# Changes to an antibody Fv against bacterial ribosomal protein uL22

The binder, an antibody Fv, covered a helical surface of bacterial large ribosomal subunit protein uL22, where hydrophobic side chains lay beside polar and charged ones. All structures and binding outcomes described here were computed predictions, not measurements.

Target sequence: MEVKAVAKYIRVSPLKVKKVTDLIQGKPAGEAVEILNFTRKGTVVEVTKVLKSALANAKNNFGLNLDRLYIKKALVGKGPTLKRMKPRARGRADVKRRRSSHITIILEEFENGTKG

Starting Fv: VH: QVQLQQSGPRLVRPSQTLSLTCAISGDSISSSQYYWSWIRQSPSRGLEWLGRTLVVWVVVNYYAVSVKSRITVNPDTSRNQFTLQLNSVTPEDTALYYCAREEPASEYSVVVVYWGQGTLVTVSS VL: QSALTQPASVSGSPGQSITISCTGTSSDVRRYDYISWYQQHPDKAPKVLLYDVSKRPSGVSSRFSGSKSGNTASLTISGLQAEDQADYHCSSFPIGSPGVFGGGTKLTVL

The two are predicted to dock like this:
């Protein structure tokens, strides 16, 4: 049984997000909550929101609780990159890149009872 | 200053449930910054970590394998306390029981800094 | 559940240095810096001496130092004093995993 949540167009670079998702890949869901809670990286908030949504989907749609689930995949996709000219009137332009990410968390139920 | 105040019975009969309460002052159980745990100590087994709770948007509990089938740790955010329930006790569960706060020491580990006063629980007929 | 093995007792004379060992798994000791040390005087709760193998909290004397080699962590107490007579416990408390304590070591100051 797989359950997933996706957040698209998160205004954080894919590299920064991957550093956080790598911490929880393959972990029991409860352990992932603990890891994210004690991680002092700014992007943890966005990953936590996706995990929270995936756990809510599992509970609401399939009656699956935290202790039955693990992080099968924590994936990061590259979103659009916006290039912007700073508003200048003096004939020079600064280009600013604004990277974005898509975050996917896939939960799966433990096959033969709970091991946590 | 954080203080952990324990309460509960000191004598429990075999096969019954041991229940202890830890009241927290000077901090909130729902702050999400700390684990709240139970640890016991006996001459024969030394210090034993029993389990802990973490309160975030969801409650996360984890228990030592040795007691996993019998233990429950319950946070109570409205009373700012957490409880230990240990079912089906035997004389081997006789010990000095502490509640405790586990604090981040680094990005990867925690340490136990604040301890309750301890409750010596005797399990006998 | 993994165990941390400590000697049951050690002794030393005032002014000497002593070392207490804590042997565990590669995960608890060699690969990661999870080992902490606690001092416990009679009838009192344990107090943190060291965390992450060798780091001292504020207020802990520099006479207490820690190290590791392979799967063994060590607590060294230099300049042994009478008040160092206590029980010493190692532990491994990773975030996201169960905690474990060693069996404890009784230090006697002769």
């Amino acid at each position: 049984m797989e359950v997933k949540a996706v957040a698209k167009y998160i205004r954080v670079s894919p590299l920064k997000v991957k550093k956080v998702t790598d911490l929880i890949q393959g972990k029991p869901a409860g352990e992932a909550v603990e890891i994210l809670n004690f991680t002092r990286k700014g992007t943890v908030v966005e990953v936590t929101k996706v995990l929270k949504s995936a756990l809510a989907n599992a509970k609401n749609n399939f009656g699956l609780n935290l202790d039955r689930l693990y992080i099968k995949k924590a994936l990061v996709g590259k979103g659009p990159t916006l290039k912007r000219m700073k508003p200048r009137a003096r004939g020079r332009a600064d280009v600013k890149r604004r990277r974005s990410s898509h975050i996917t968390i896939i939960l799966e139920e433990f096959e033969n009872g709970t091991k946590g | 200053q954080v203080q952990l105040q324990q309460s509960g019975p000191r004598l429990v009969r075999p096969s019954q449930t041991l229940s202890l309460t830890c009241a927290i002052s000077g901090d909130s159980i729902s702050s999400s910054q700390y684990y709240w745990s139970w640890i016991r100590q006996s001459p024969s087994r030394g210090l034993e970590w029993l389990g802990r709770t973490l309160v975030v948007w969801v409650v996360v509990n984890y228990y030592a394998v040795s007691v996993k089938s019998r233990i429950t740790v319950n946070p109570d955010t409205s009373r700012n306390q957490f409880t230990l329930q240990l079912n089906s006790v035997t004389p081997e569960d006789t010990a000095l029981y502490y509640c405790a706060r586990e604090e981040p020491a680094s990005e990867y580990s925690v340490v136990v800094v604040y301890w309750g006063q301890g409750t010596l629980v005797t399990v006998s007929s | 559940q993994s165990a941390l093995t400590q000697p049951a007792s050690v002794s030393g004379s005032p002014g000497q240095s002593i070392t207490i060992s804590c042997t565990g798994t590669s995960s608890d000791v060699r690969r990661y810096d999870y080992i902490s040390w606690y001092q416990q005087h009679p009838d009192k709760a344990p107090k943190v001496l060291l965390y992450d193998v060798s780091k001292r909290p504020s207020g802990v004397s520099s006479r207490f130092s820690g190290s590791k080699s392979g799967n063994t962590a060590s607590l060294t107490i230099s300049g042994l004093q009478a008040e160092d007579q206590a029980d010493y416990h190692c532990s491994s408390f990773p975030i996201g995993s169960p905690g474990v304590f060693g069996g404890g070591t009784k230090l006697t100051v002769l």

Numbering is sequential along each chain, and binder residues are marked heavy or light. Initially, heavy CDR-H2 lay across target V33, with heavy W57 also reaching target T48, K52 and L55. Heavy Y35 hydrogen-bonded to target E34, and the heavy S32 backbone to target N37. Heavy Y35, L54 and P104 and light I95 surrounded target F38. Each trial was compared with the best design so far, called the reference.

## Trial 1: heavy Q33K/Y34I

On this prediction, heavy Q33K/Y34I would make binding stronger. In CDR-H1, heavy K33 packed against target F38, which the glutamine had only grazed, and heavy I34 came within reach of that ring. Better coverage of it may have outweighed repulsion between heavy K33 and target R40. Heavy E107 also met target R40, while heavy S32 and V56 lost contacts with target N37. Both changes were kept.

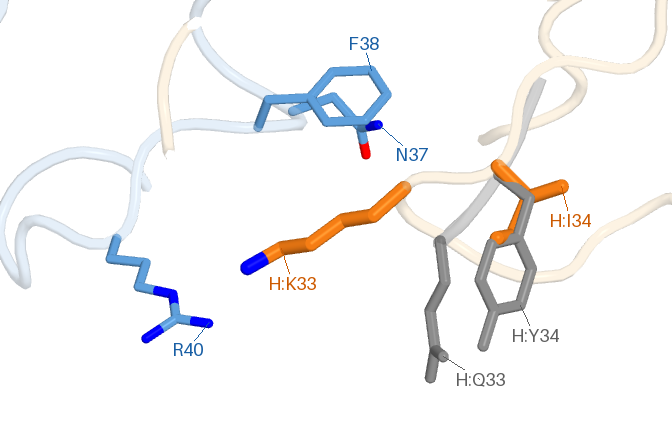
Heavy Q33K/Y34I near target N37, F38 and R40, with old side chains gray, new ones orange and target residues blue. Each close-up shows one of several predicted models, with close polar atoms joined by dashes; only those that persist from model to model count as bonds in the text.

## Trial 2: light P94M

Against the reference, light P94M showed superior predicted binding and was carried forward. Neither residue at this CDR-L3 position steadily touched the target, suggesting an indirect effect. Heavy V58 gained contact with target L66, and heavy E107 left target R40.

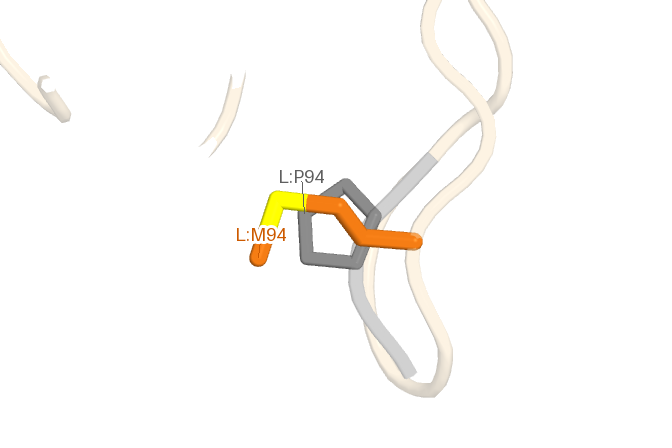
Light P94M, with no target residue close enough to draw.

## Trial 3: heavy Y35R and light I95Y

With heavy Y35R and light I95Y, the Fv was expected to bind less strongly. Heavy R35 replaced the tyrosine's hydrogen bond and packing at target E34 with a salt bridge, and heavy V60 lost that glutamate. Both changed positions still touched target F38. New hydrogen bonds elsewhere, to target E34 and N37, apparently did not compensate, and the pair was dropped.

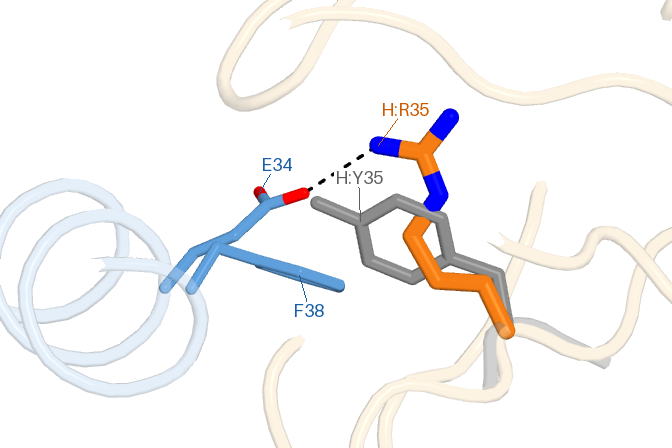
Heavy Y35R beside target E34 and F38.

## Trial 4: heavy W57F

Heavy W57F made predicted binding much weaker and was not kept. The smaller CDR-H2 ring still met target V33, T48, K52 and L55, although heavy V58 lost target L66. These contacts scarcely explained so large a decline.

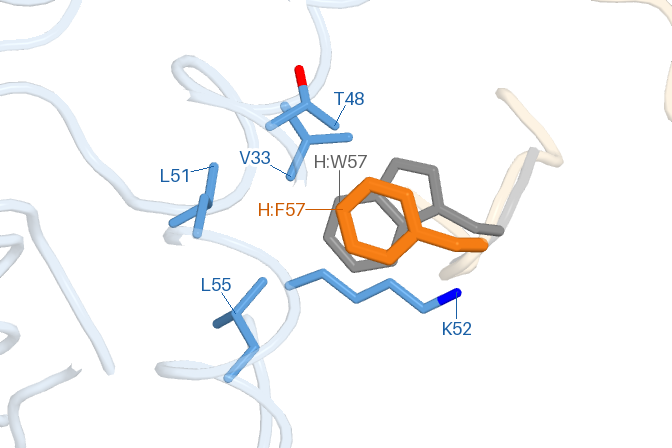
Heavy W57F among target V33, T48, L51, K52 and L55.

## Trial 5: heavy V58W and light I95M

The variant with heavy V58W and light I95M was far inferior in modelled binding and was discarded. Heavy V58 had rested against target V33 and L66, and light I95 against target F38. The variant could not be placed reliably, so crowding by the tryptophan remained a conjecture.

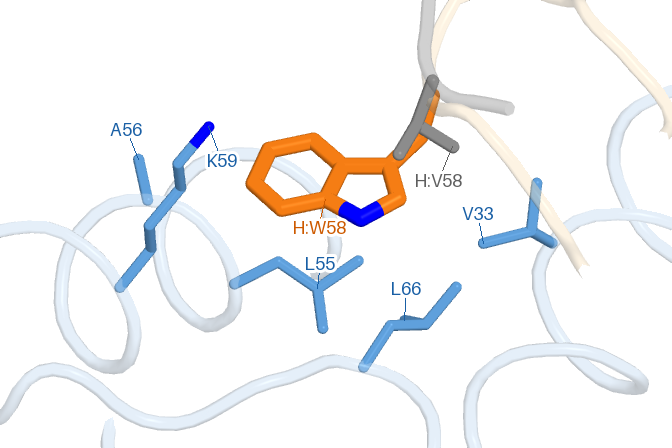
Heavy V58W near target V33, L55, A56, K59 and L66.

## Trial 6: heavy S31N/E102M

Given heavy S31N/E102M, the Fv was predicted to bind more strongly. Neither position, in CDR-H1 and CDR-H3 respectively, held a steady target contact before or after. However, heavy V56 regained target N37, heavy K33 hydrogen-bonded to that residue's backbone, and the light G96 backbone bonded to target E34. The loops may have settled differently, and the variant became the reference.

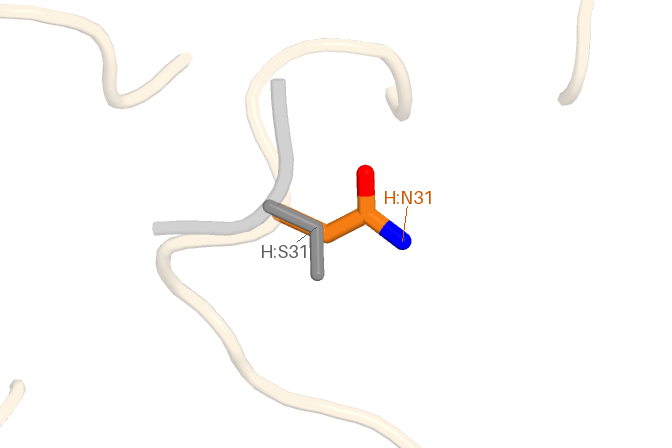
Heavy S31N, with no target residue in drawing range.

## Trial 7: heavy W57F

On the updated reference, heavy W57F made predicted binding about the same and was not adopted. Phenylalanine kept target V33, K52 and L55 and added T48. Heavy V56 reached target V33, while light G96 lost its bond to target E34. The contrast with trial 4 suggested that this change depended on the surrounding sequence.

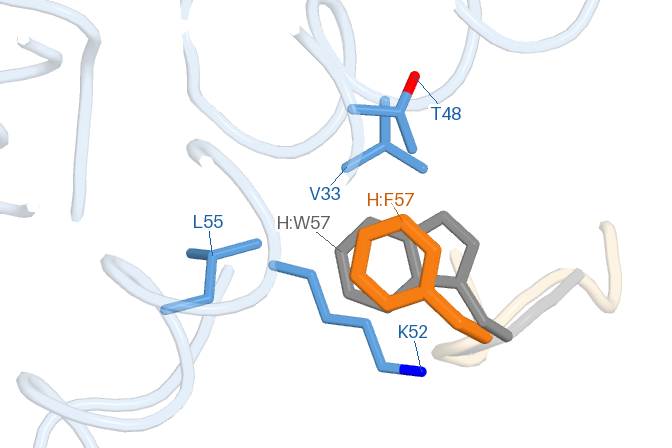
Heavy W57F against target V33, T48, K52 and L55.

## Trial 8: heavy K33Q/P104A

Heavy K33Q/P104A was indistinguishable from the reference in computed binding. Both new side chains still packed against target F38, though heavy Q33 lacked the lysine's hydrogen bond to the target N37 backbone. That bond therefore seemed dispensable. The reference stood.

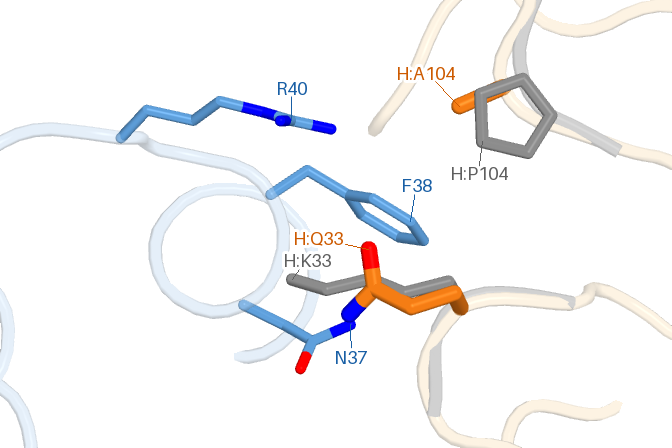
Heavy K33Q/P104A near target N37, F38 and R40.

## Trial 9: heavy R52H/W57Y

With heavy R52H/W57Y, the Fv was expected to bind far less strongly. In CDR-H2, histidine abolished the salt bridge from heavy R52 to target E34. Heavy Y57 touched target V33, T48 and K52 but no longer L55. Lost charge pairing, lost hydrophobic contact or both could have been responsible. Neither change was kept.

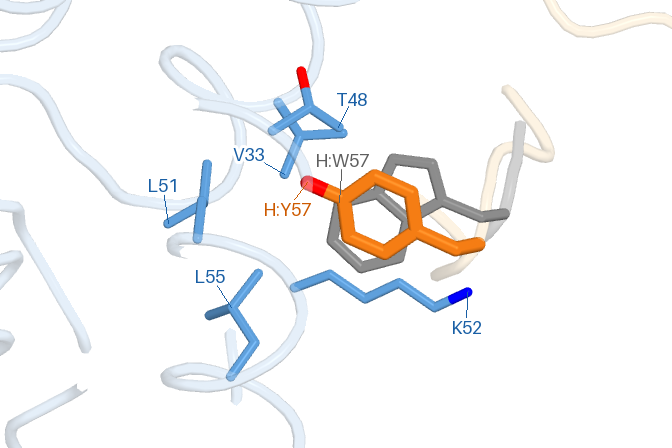
Heavy W57Y among target V33, T48, L51, K52 and L55.

## Trial 10: heavy S32M/Y35R/L54Y/W57M

On this prediction, heavy S32M/Y35R/L54Y/W57M would make binding much weaker. The original residues had bonded to target N37 and E34 and covered target F38, V33, K52 and L55. No dependable arrangement emerged for their replacements, so no single change could be blamed, and all were dropped.

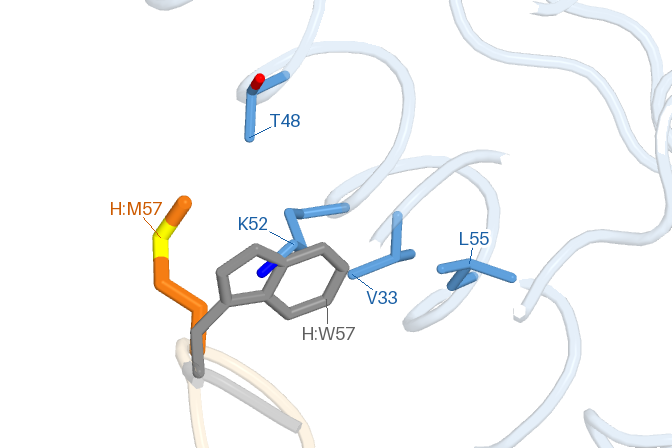
Heavy W57M with target V33, T48, K52 and L55.

## Trial 11: heavy S32G/W57F/V59Y/V60L

Heavy S32G/W57F/V59Y/V60L proved inferior in predicted binding and was set aside. Heavy G32, F57 and L60 preserved their predecessors' contacts, but heavy Y59 lost the valine's glancing contact with target L66. Heavy V56 also left target N37, and heavy V58 left target V33. The bulkier residues may have shifted CDR-H2.

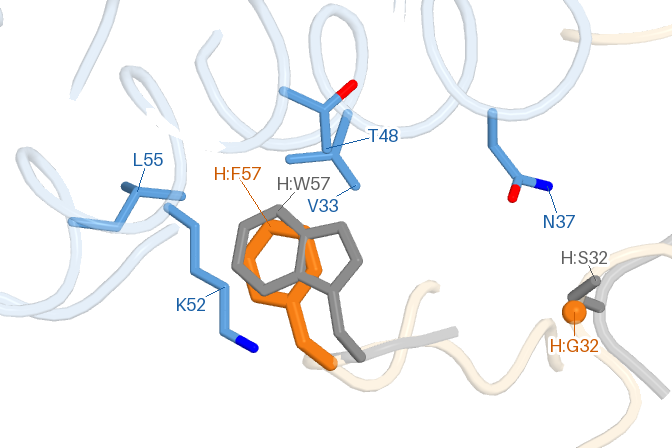
Heavy S32G/W57F with target V33, N37, T48, K52 and L55.

## Trial 12: heavy V56S/M102E

Carrying heavy V56S/M102E, the Fv was predicted to bind far less strongly. Heavy S56 only brushed target N37, where valine had packed, although heavy W57 gained target L51. Heavy position 102 remained without steady target contact. Reduced packing or an indirect effect of the restored charge may have contributed. The reference was retained.

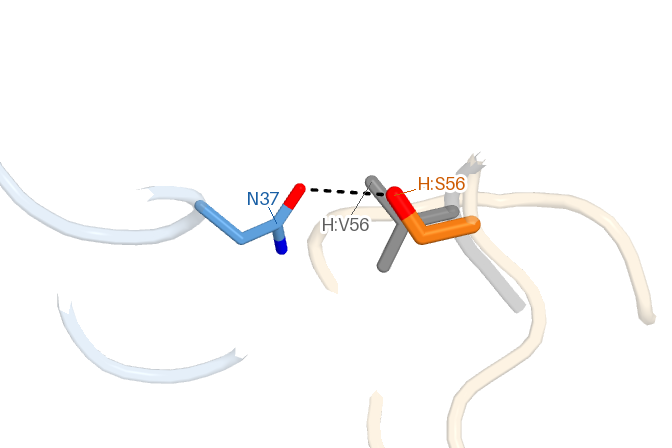
Heavy V56S beside target N37.

## Trial 13: heavy K33R

Heavy K33R made no clear difference to modelled binding and was not adopted. Arginine still lay against target F38, but lost the bond to the target N37 backbone and brought its positive charge near target R40. As in trial 8, the position appeared tolerant.

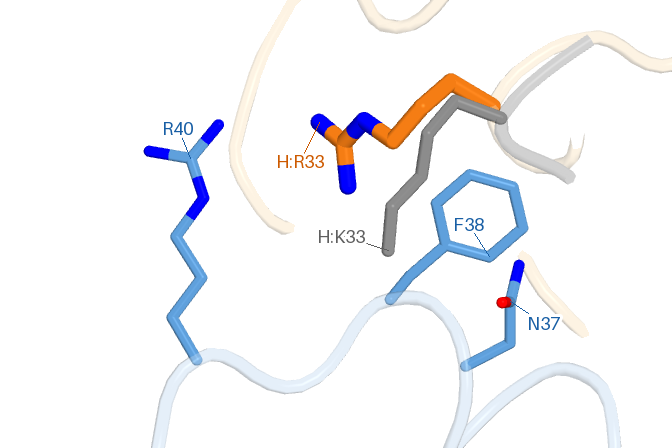
Heavy K33R near target N37, F38 and R40.

## Trial 14: light P57I

Light P57I matched the reference in predicted binding and was left out. Neither proline nor isoleucine at this CDR-L2 position engaged the target steadily, consistent with the neutral result.

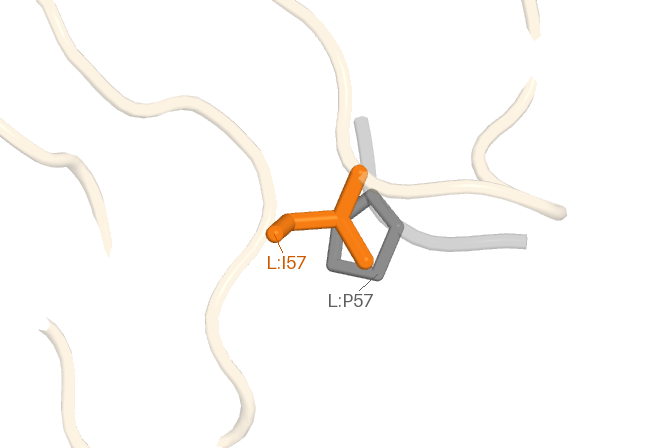
Light P57I, with no target residue near enough to show.

## Trial 15: heavy I29V/I34Y/W57F/P104L

With heavy I29V/I34Y/W57F/P104L, the Fv was expected to bind more strongly. Heavy positions 29 and 34 stayed off the interface, heavy F57 added target T48 to the tryptophan's contacts, and heavy L104 succeeded proline against target F38. Heavy S32 gained a further hydrogen bond to target N37, heavy V56 reached target V33, and light I95 reached target I35, while heavy K33 released target N37 and F38. The gain may have reflected a better overall fit, but no change was isolated. All were carried forward.

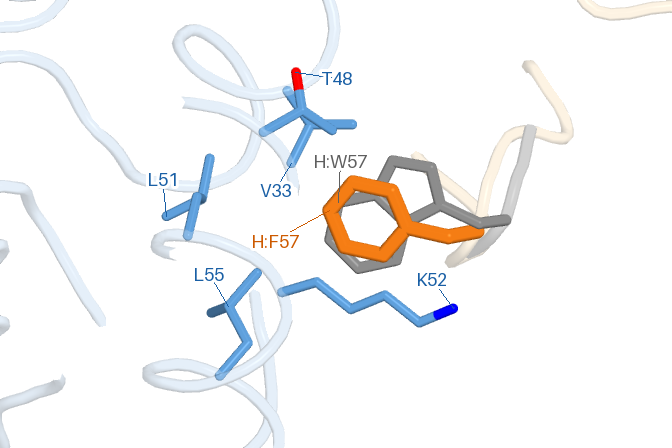
Heavy W57F among target V33, T48, L51, K52 and L55.

## Trial 16: heavy Y35F and light G96Q

The variant with heavy Y35F and light G96Q was inferior in computed binding and was discarded. Heavy F35 still covered target E34 and F38 but lacked the hydroxyl that had bonded to the glutamate. Light Q96 kept the backbone bond to target E34 and added contact with target E31. The missing hydroxyl was a plausible cause, though it was not tested alone.

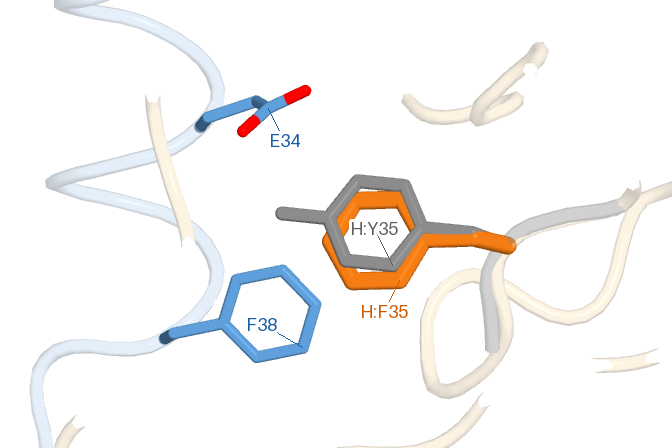
Heavy Y35F beside target E34 and F38.

## Final design: heavy I29V/S31N/Q33K/W57F/E102M/P104L and light P94M

The trial 15 variant was the best overall, with a confidently modelled interface and far stronger predicted binding than the starting Fv.

Final Fv: VH: QVQLQQSGPRLVRPSQTLSLTCAISGDSVSNSKYYWSWIRQSPSRGLEWLGRTLVVFVVVNYYAVSVKSRITVNPDTSRNQFTLQLNSVTPEDTALYYCARMELASEYSVVVVYWGQGTLVTVSS VL: QSALTQPASVSGSPGQSITISCTGTSSDVRRYDYISWYQQHPDKAPKVLLYDVSKRPSGVSSRFSGSKSGNTASLTISGLQAEDQADYHCSSFMIGSPGVFGGGTKLTVL

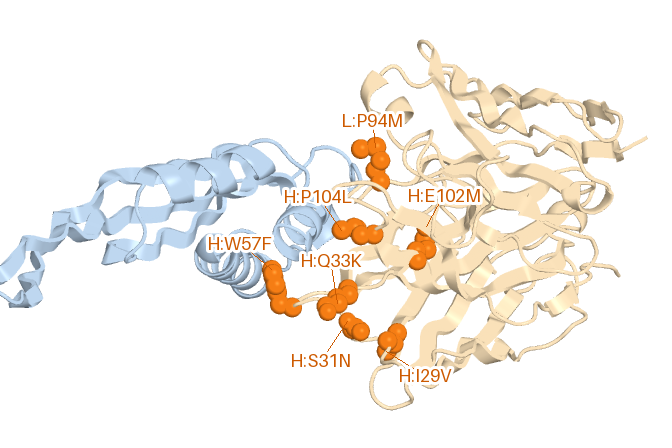
The final complex, with the target pale blue, the binder pale orange and side chains differing from the start as orange spheres.

The predictions favored a hydrophobic CDR-H2 over target V33, L55 and L66, with compact valines at heavy 56, 58 and 60 and, depending on context, tryptophan or phenylalanine at heavy 57. They favored polar partners for target E34, namely heavy R52, the heavy Y35 hydroxyl and the light G96 backbone, with heavy S32 bonding to target N37. Target F38 was best enclosed by the heavy Y35 ring and aliphatic residues at heavy 54, heavy 104 and light 95.

The predictions disfavored variants that replaced heavy Y35 or R52, enlarged heavy positions 58 to 60, or paired serine at heavy 56 with glutamate at heavy 102, although each of these cautions rested on combined changes.